# Fitting a minibinder to a Clostridium DUF3783 protein

How does a small protein grip a surface that is both greasy and highly charged? The site on this DUF3783 domain-containing protein from Clostridium mixes hydrophobic strands with helices rich in glutamate, lysine and arginine. A binder has to cover the nonpolar parts without stranding charges away from water or a partner.

The target sequence: MTLNNDKLILIYGFNQEEIVNIGELVLSNKLVKFKVIDRHMGKMKIESIIQGLILPVAHGIVSNEKVVLFNNLDDEELEKTIKVFRNSVDRKTIFAVVTPTSIKWTFDDLLEHLVEERKWAERRKK

The starting minibinder: QDEEELLARILDGAFAFYIPYDDDDDDDDDIKRFIELYRLYIALREAGGDEEEREEYLEKFIELAREAQ

This is the structural model for those sequences.
């Protein structure tokens, strides 16, 4: 296993109180560990964030979106974690899995794609 | 139209894999369908350039994605 393929939950856009609550959810439900994507990490690739690299890059685009990313979780872990988070976080939160393609994108690029995909999904519901 | 745009993103590898939420699904079947779509997408990527195998997985992915709507 490479260092950039660890099982990990990535969260972005939550305030401190929300982050504390997420930490309690992760511990009490024995979920996979999480890491916070800082507002300054938008120009970092997802794989670099997962590895814990700290790069002196320009600030990314600041967004009001809340995002939860799942990396390398198996099916049982995914199902459980999605259920727990859906019941506990803001309903507008974007949930997504990291793929072999998107792991190489910057967070800003990934977020742009996610927002567009949400628009497609919401149009189809109506 | 929207299906054509989604297909183009899948073929280009530009699909970010957003997890749609369906308020009306009482038994969490939307999560299970999403996981199946995820596994099909990964299989498509791992097909390694075999055009027949890639087309087979792509066809299954599109059909399942339509059902999830």

All structures and binding changes here come from computer predictions of each variant, not from measurements.

The binder addresses the site with its first two helices and the loop between them. It ends at position 69, and every target residue discussed is numbered 70 or above. In each round, a script makes replacements in the baseline, the best design so far.

## 1. What happens with R9S and I19L?

Computed binding holds steady. In the binder's loop, I19 lies against the target's F70, I82, F95 and A96 and forms a backbone hydrogen bond with F95, whereas leucine only grazes F95. Position 9 makes little contact either way. The contacts don't explain why losing so much packing costs so little, and the baseline stays.

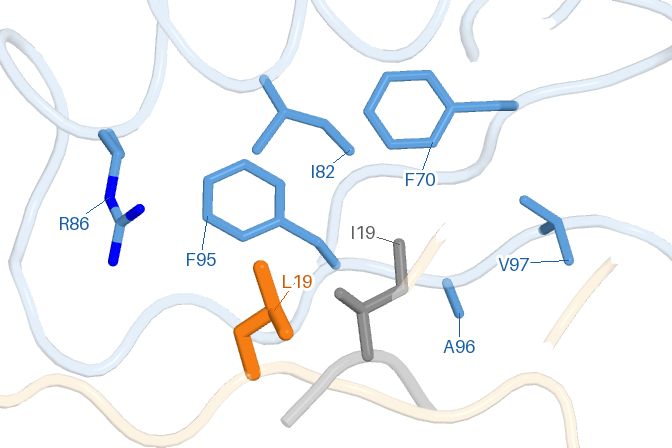
I19L near the target's F70, I82, F95 and A96, with the old side chain gray, the new one orange and target residues blue. Here and below, any dashes link polar atoms that lie close in one sampled model; a bond that most other predictions lack is treated as absent in the text.

## 2. How does helix 2 take I35V, Y38W and R45V?

The predicted effect is neutral, so none is kept. Valine at 35 still meets the target's D75, L78 and E79, and tryptophan at 38 still covers L78 and V97, suggesting some latitude in size. V45 gives up arginine's hydrogen bond to the target's T101 and just brushes P100.

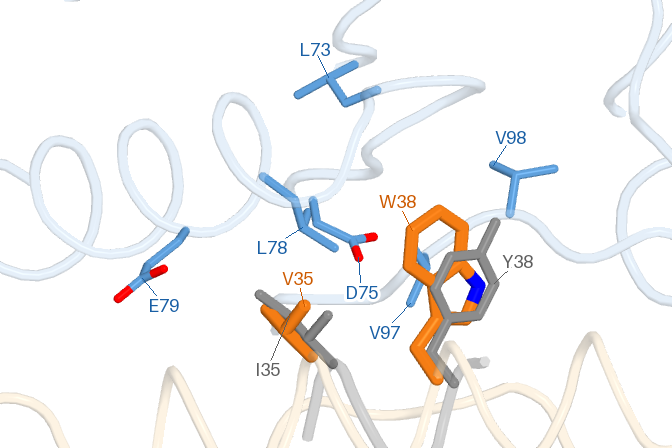
Y38W and I35V beside the target's D75, L78, E79 and V97.

## 3. What about D2Y, I35V and R39L?

This variant is expected to bind about as well as the baseline, which stands. Position 2 trades a salt bridge with the target's R123 for packing on W120 and R124, plus a hydrogen bond to R124. L39 touches the target's D75 but cannot pair with its charge, while V35 keeps the same neighbors. The pose shifts, so new contacts may offset the lost ones.

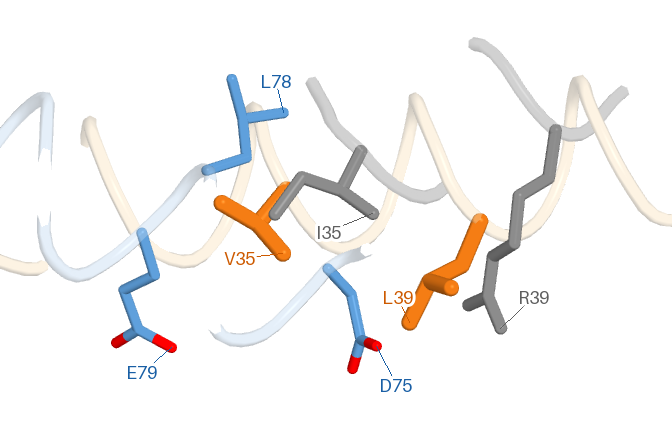
I35V and R39L with the target's D75, L78 and E79.

## 4. Does K32R make a difference?

The prediction is essentially unchanged. K32 in helix 2 already rests on the target's E79, and arginine adds a salt bridge. Such pairs often yield little when water competes for both charges, which may apply here. K32 stays.

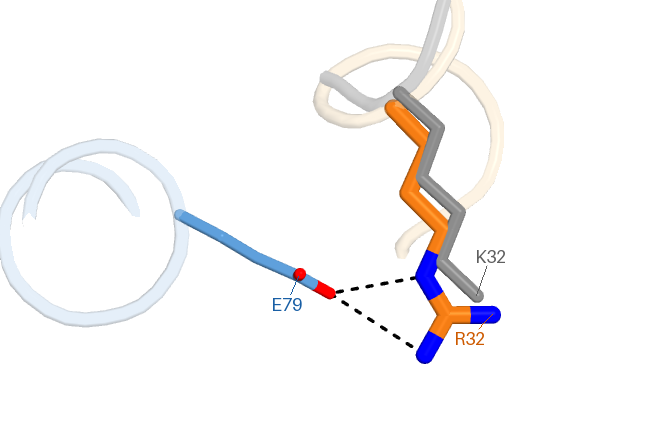
K32R next to the target's E79.

## 5. Where do E3Q, Y18S and I35F lead?

Together they are predicted to impair binding, and are dropped. The variant has no reliable pose, so only the old contacts offer clues. The loop's Y18 packs against the target's I94, E117, R118 and A121, a surface too broad for serine to cover. Phenylalanine might also crowd I35's place against the target's L78. E3 scarcely reaches the target, making the other two likelier culprits.

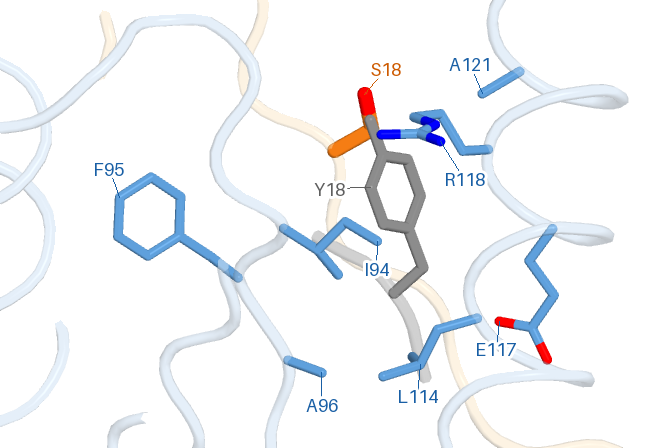
Y18S laid onto the earlier design's pose, near the target's I94, E117, R118 and A121.

## 6. How do E5N and A16I fare?

Computed binding barely moves, leaving the baseline in place. The loop's A16 nestles against the target's W105, H113 and L114, its backbone bonded to E117. The bulkier isoleucine instead packs on I94, L114 and E117, and the binder's neighboring F17 loses its backbone pairing with V97. In helix 1, N5 retains little of glutamate's contact with the target's W120.

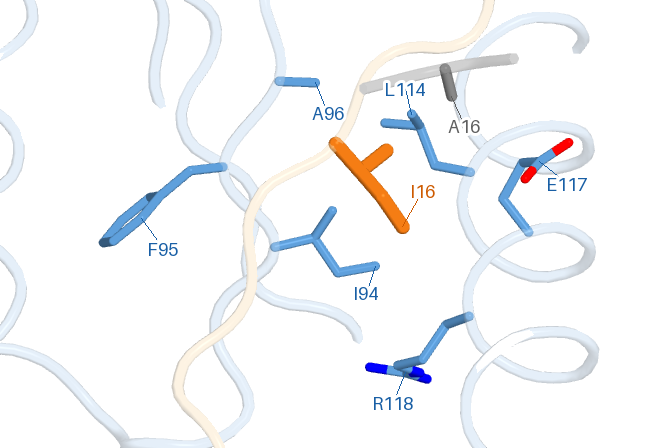
A16I near the target's I94, L114 and E117, with the old binder laid onto the new pose.

## 7. What comes of A16P and I19Q?

The pair is predicted to leave binding much as it was, and is not adopted. Proline, which has no backbone NH to donate, loses the bond to the target's E117 and packs only on L114. Polar Q19 leaves the hydrophobic patch for the target's R86. As the pose shifts, the binder's F15 takes over backbone pairing with V97, hinting that the loop can settle in more than one way.

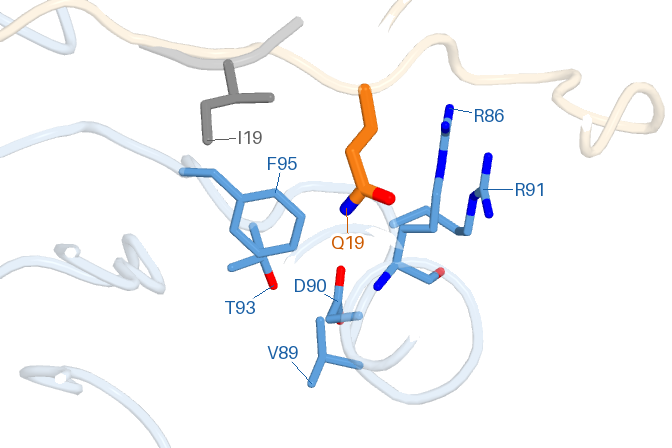
I19Q near the target's R86 and F95, with the old binder laid onto the new pose.

## 8. What does A65Y do in helix 3?

The predicted effect is positive, and Y65 enters the baseline. Alanine makes no consistent contact, while tyrosine just reaches the target's W120 and R124. An aromatic ring with a polar tip suits a tryptophan and arginine neighborhood, though such light contact explains the gain only partly. The binder's Y38 meanwhile slips off the target's L78.

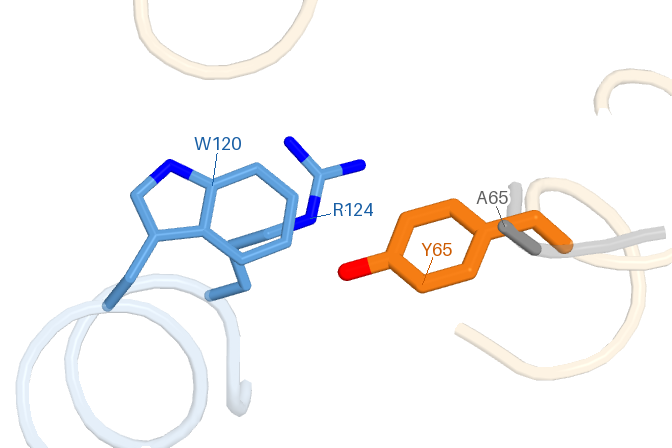
A65Y beside the target's W120 and R124.

## 9. How do A14K, D22S and D27E play out?

Computed binding goes up, and all three carry forward. At the start of helix 2, D27 hardly reaches the target's R86, but the longer glutamate forms a salt bridge, taking over from the binder's D30. In the loop, K14 and S22 touch the target only lightly, while Y21 gains packing on F95 and hydrogen bonds to the backbone of R91 and T93. The new bridge is a plausible contributor, but no replacement is tested alone.

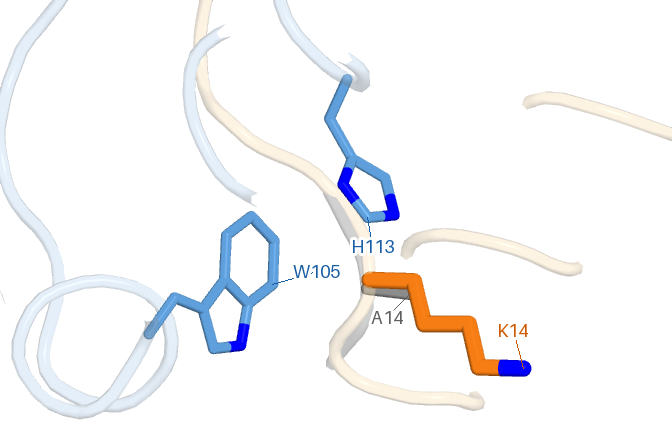
A14K near the target's W105 and H113.

## 10. What follows from A16S and I31L?

The result is expected to be a weaker binder and is set aside. Serine keeps alanine's contacts and adds a hydrogen bond to the target's E117, but puts a hydroxyl among the largely nonpolar W105 and L114. In helix 2, leucine retains I31's packing on the target's I82 and K83 while losing E79. Either the cost of sheltering that hydroxyl or the altered fit could be responsible.

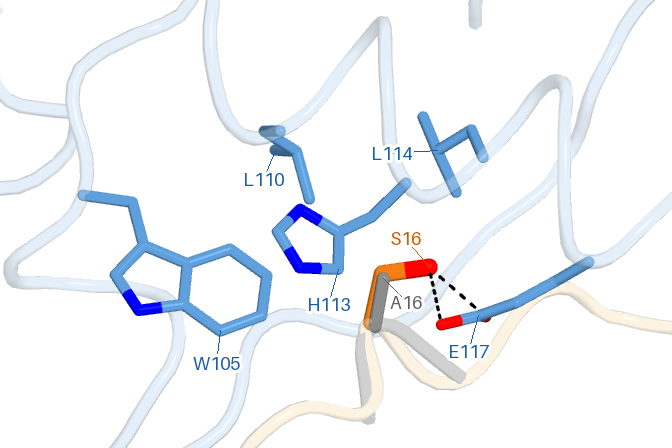
A16S among the target's W105, H113, L114 and E117.

## 11. What is the effect of E5S and R39L?

Computed binding goes down sharply, and both are discarded. No dependable pose emerges. In the baseline, E5 only skims the target's W120, whereas R39 forms a salt bridge with D75 and a hydrogen bond to the backbone of L73. Leucine can do neither, which makes it the natural suspect. Yet R39L passes without a net penalty in round 3, so any cost apparently depends on the surrounding sequence.

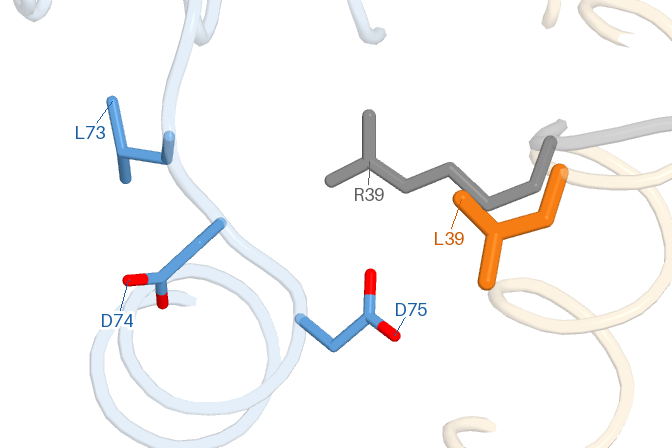
R39L near the target's L73, D74 and D75.

## 12. Do Y21P and A68S change things?

They are predicted to improve binding, and both join the baseline. The contacts don't account for it: proline only grazes the target's R86, giving up tyrosine's packing on R86 and F95 and its bonds to the R91 and T93 backbone. Position 68 in helix 3 has no lasting contact before or after. Proline may stiffen the loop in a useful shape, but that is conjecture.

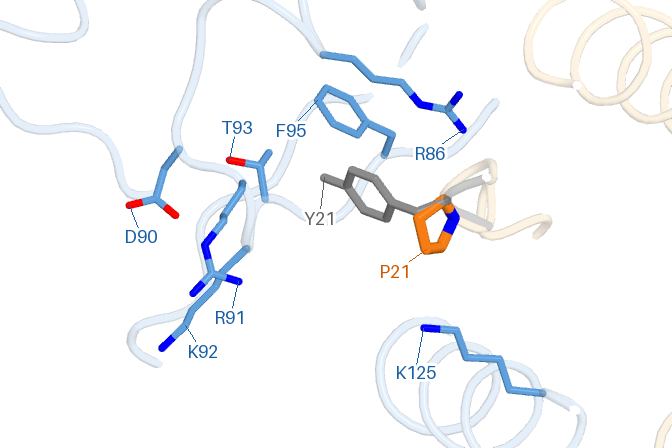
Y21P near the target's R86, R91, T93 and F95.

## 13. How does the design respond to R9N and Y38K?

The predicted effect is negative, so the baseline holds. Y38 now spreads over the target's L78, V97 and T99 and hydrogen-bonds to the backbone of V98. Lysine keeps only V97 and finds a salt bridge with D75. Since tryptophan is tolerated in round 2, this spot may prefer a broad ring. However, N9 also loses most of arginine's packing on the target's W120 and may share the blame.

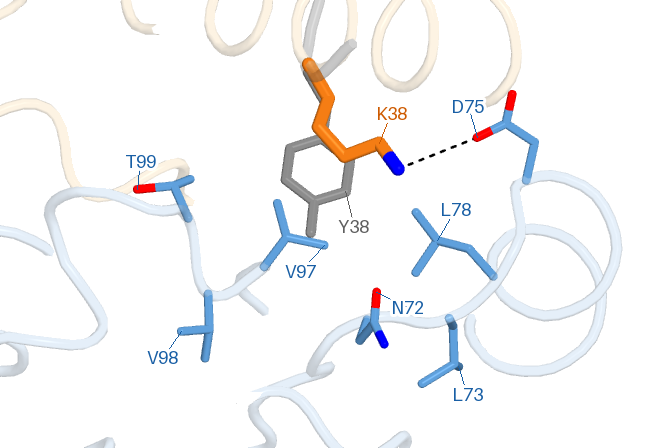
Y38K among the target's D75, L78, V97, V98 and T99.

## 14. Does R45I matter?

Computed binding stays level, and R45 remains. Arginine rests on the target's T101, while isoleucine rests on the adjacent P100. Together with the valine in round 2, this suggests that this part of helix 2 needs no particular charge.

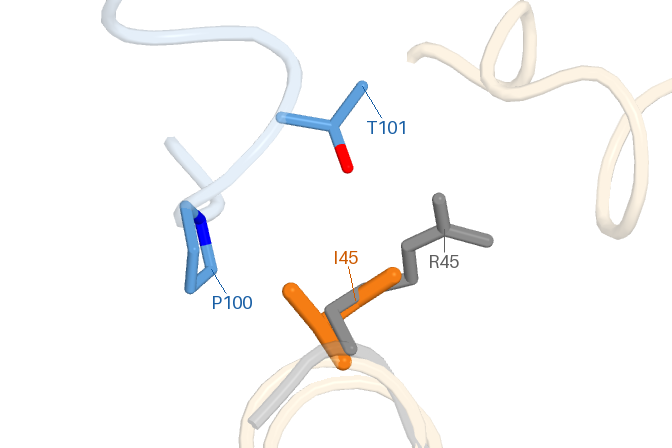
R45I beside the target's P100 and T101.

## 15. What do L6V and F17M bring?

This variant is expected to be a stronger binder and becomes the baseline. In helix 1, V6 packs on the target's W120, which L6 by now hardly touches. In the loop, M17 preserves phenylalanine's packing on the target's V97 and T99 and its backbone bonds to V97 and E117. Closer packing by valine or an easier fit for flexible methionine could each explain the gain.

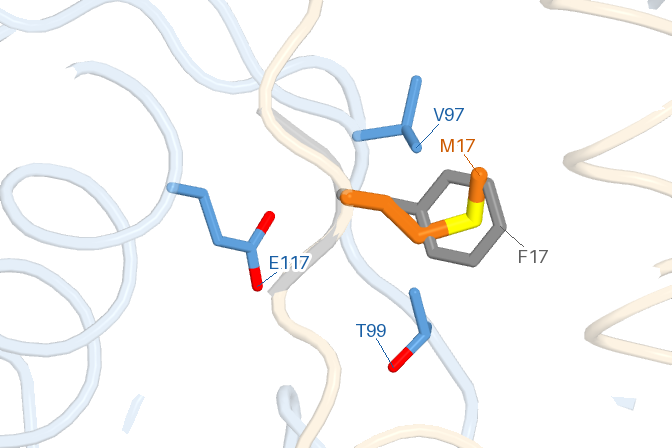
F17M with the target's V97, T99 and E117.

## 16. And E5A on its own?

No real change in binding is predicted, so E5 stays. Alanine still packs on the target's W120 and removes a negative charge close to E116. However, the binder's R9 loses its salt bridge with E116, perhaps canceling any relief from repulsion.

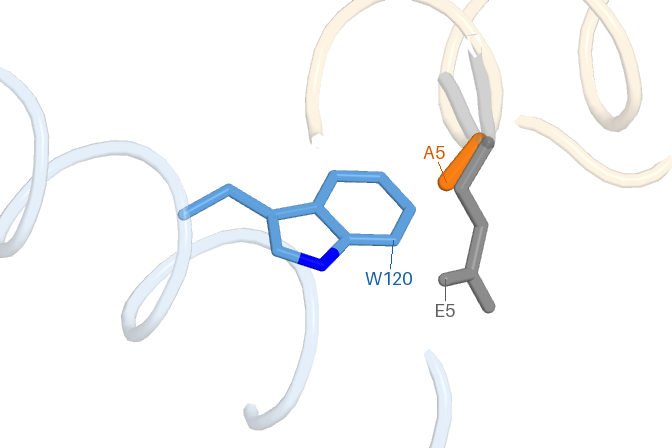
E5A against the target's W120.

## 17. What happens with V6S, A16L and E27W?

The predicted effect is strongly negative, and none is retained. L16 leaves alanine's niche by the target's W105, H113 and L114 to pack and pair with V97, suggesting that the loop has slid. W27 touches the target's R86 without glutamate's salt bridge. S6 still meets W120, though the binder's D2 loses both W120 and R123. With isoleucine tolerated at 16 in round 6, bulk alone is an incomplete explanation.

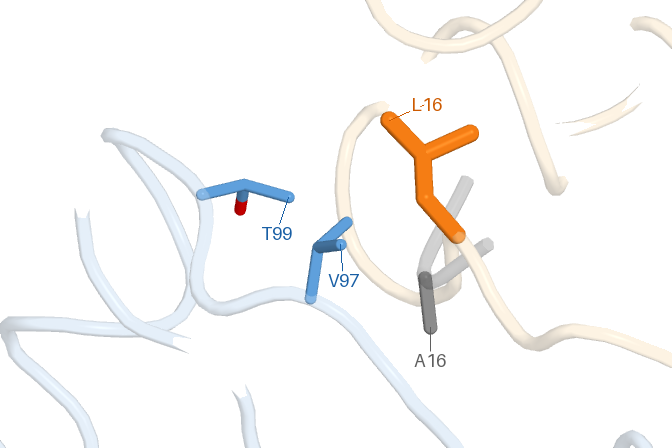
A16L near the target's V97 and T99, with the old binder laid onto the new pose.

## What this target wants from a binder

The best design comes from round 15 and carries L6V, A14K, F17M, Y21P, D22S, D27E, A65Y and A68S. It is predicted to bind far better than the start, with a confidently modelled interface.

Its sequence: QDEEEVLARILDGKFAMYIPPSDDDDEDDDIKRFIELYRLYIALREAGGDEEEREEYLEKFIELYRESQ

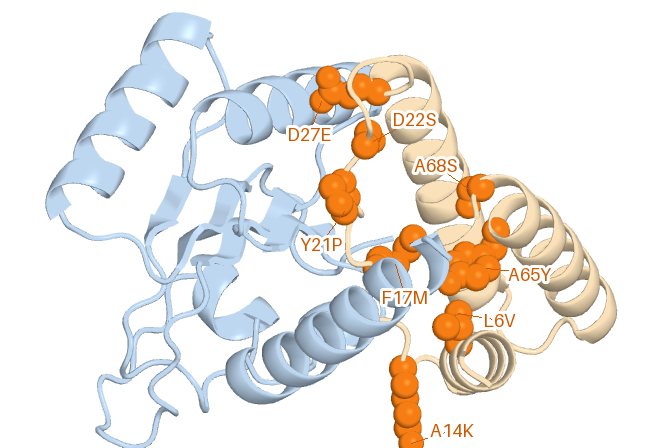
The whole final complex, with the target pale blue, the binder pale orange and side chains that differ from the start as orange spheres.

The predictions favor a binder loop that pairs its backbone with the target's F95 and V97 and offers mostly nonpolar side chains: a small A16, methionine at 17, an aromatic Y18 and I19. Positions 16 and 19 tolerate some alternatives by rearranging, without a predicted gain. Proline suits position 21, at least alongside S68.

In the binder's helix 2, they favor branched hydrophobic residues at 31 and 35 and an aromatic ring at 38, flanked by complementary charges: E27 for the target's R86 and R39 for its D75. Around the target's W120 and R124, the favored binder residues are V6 and Y65, with Y65 the only gain traced to a single replacement. Binder positions 32 and 45 look permissive, and position 5 accepts alanine.

The predictions caution against serine at 16 or 18, leucine at 16, lysine at 38 and removing the charges at 27 or 39, although each appears only in combination with other replacements. An extra salt bridge or hydrogen bond does not by itself guarantee better computed binding.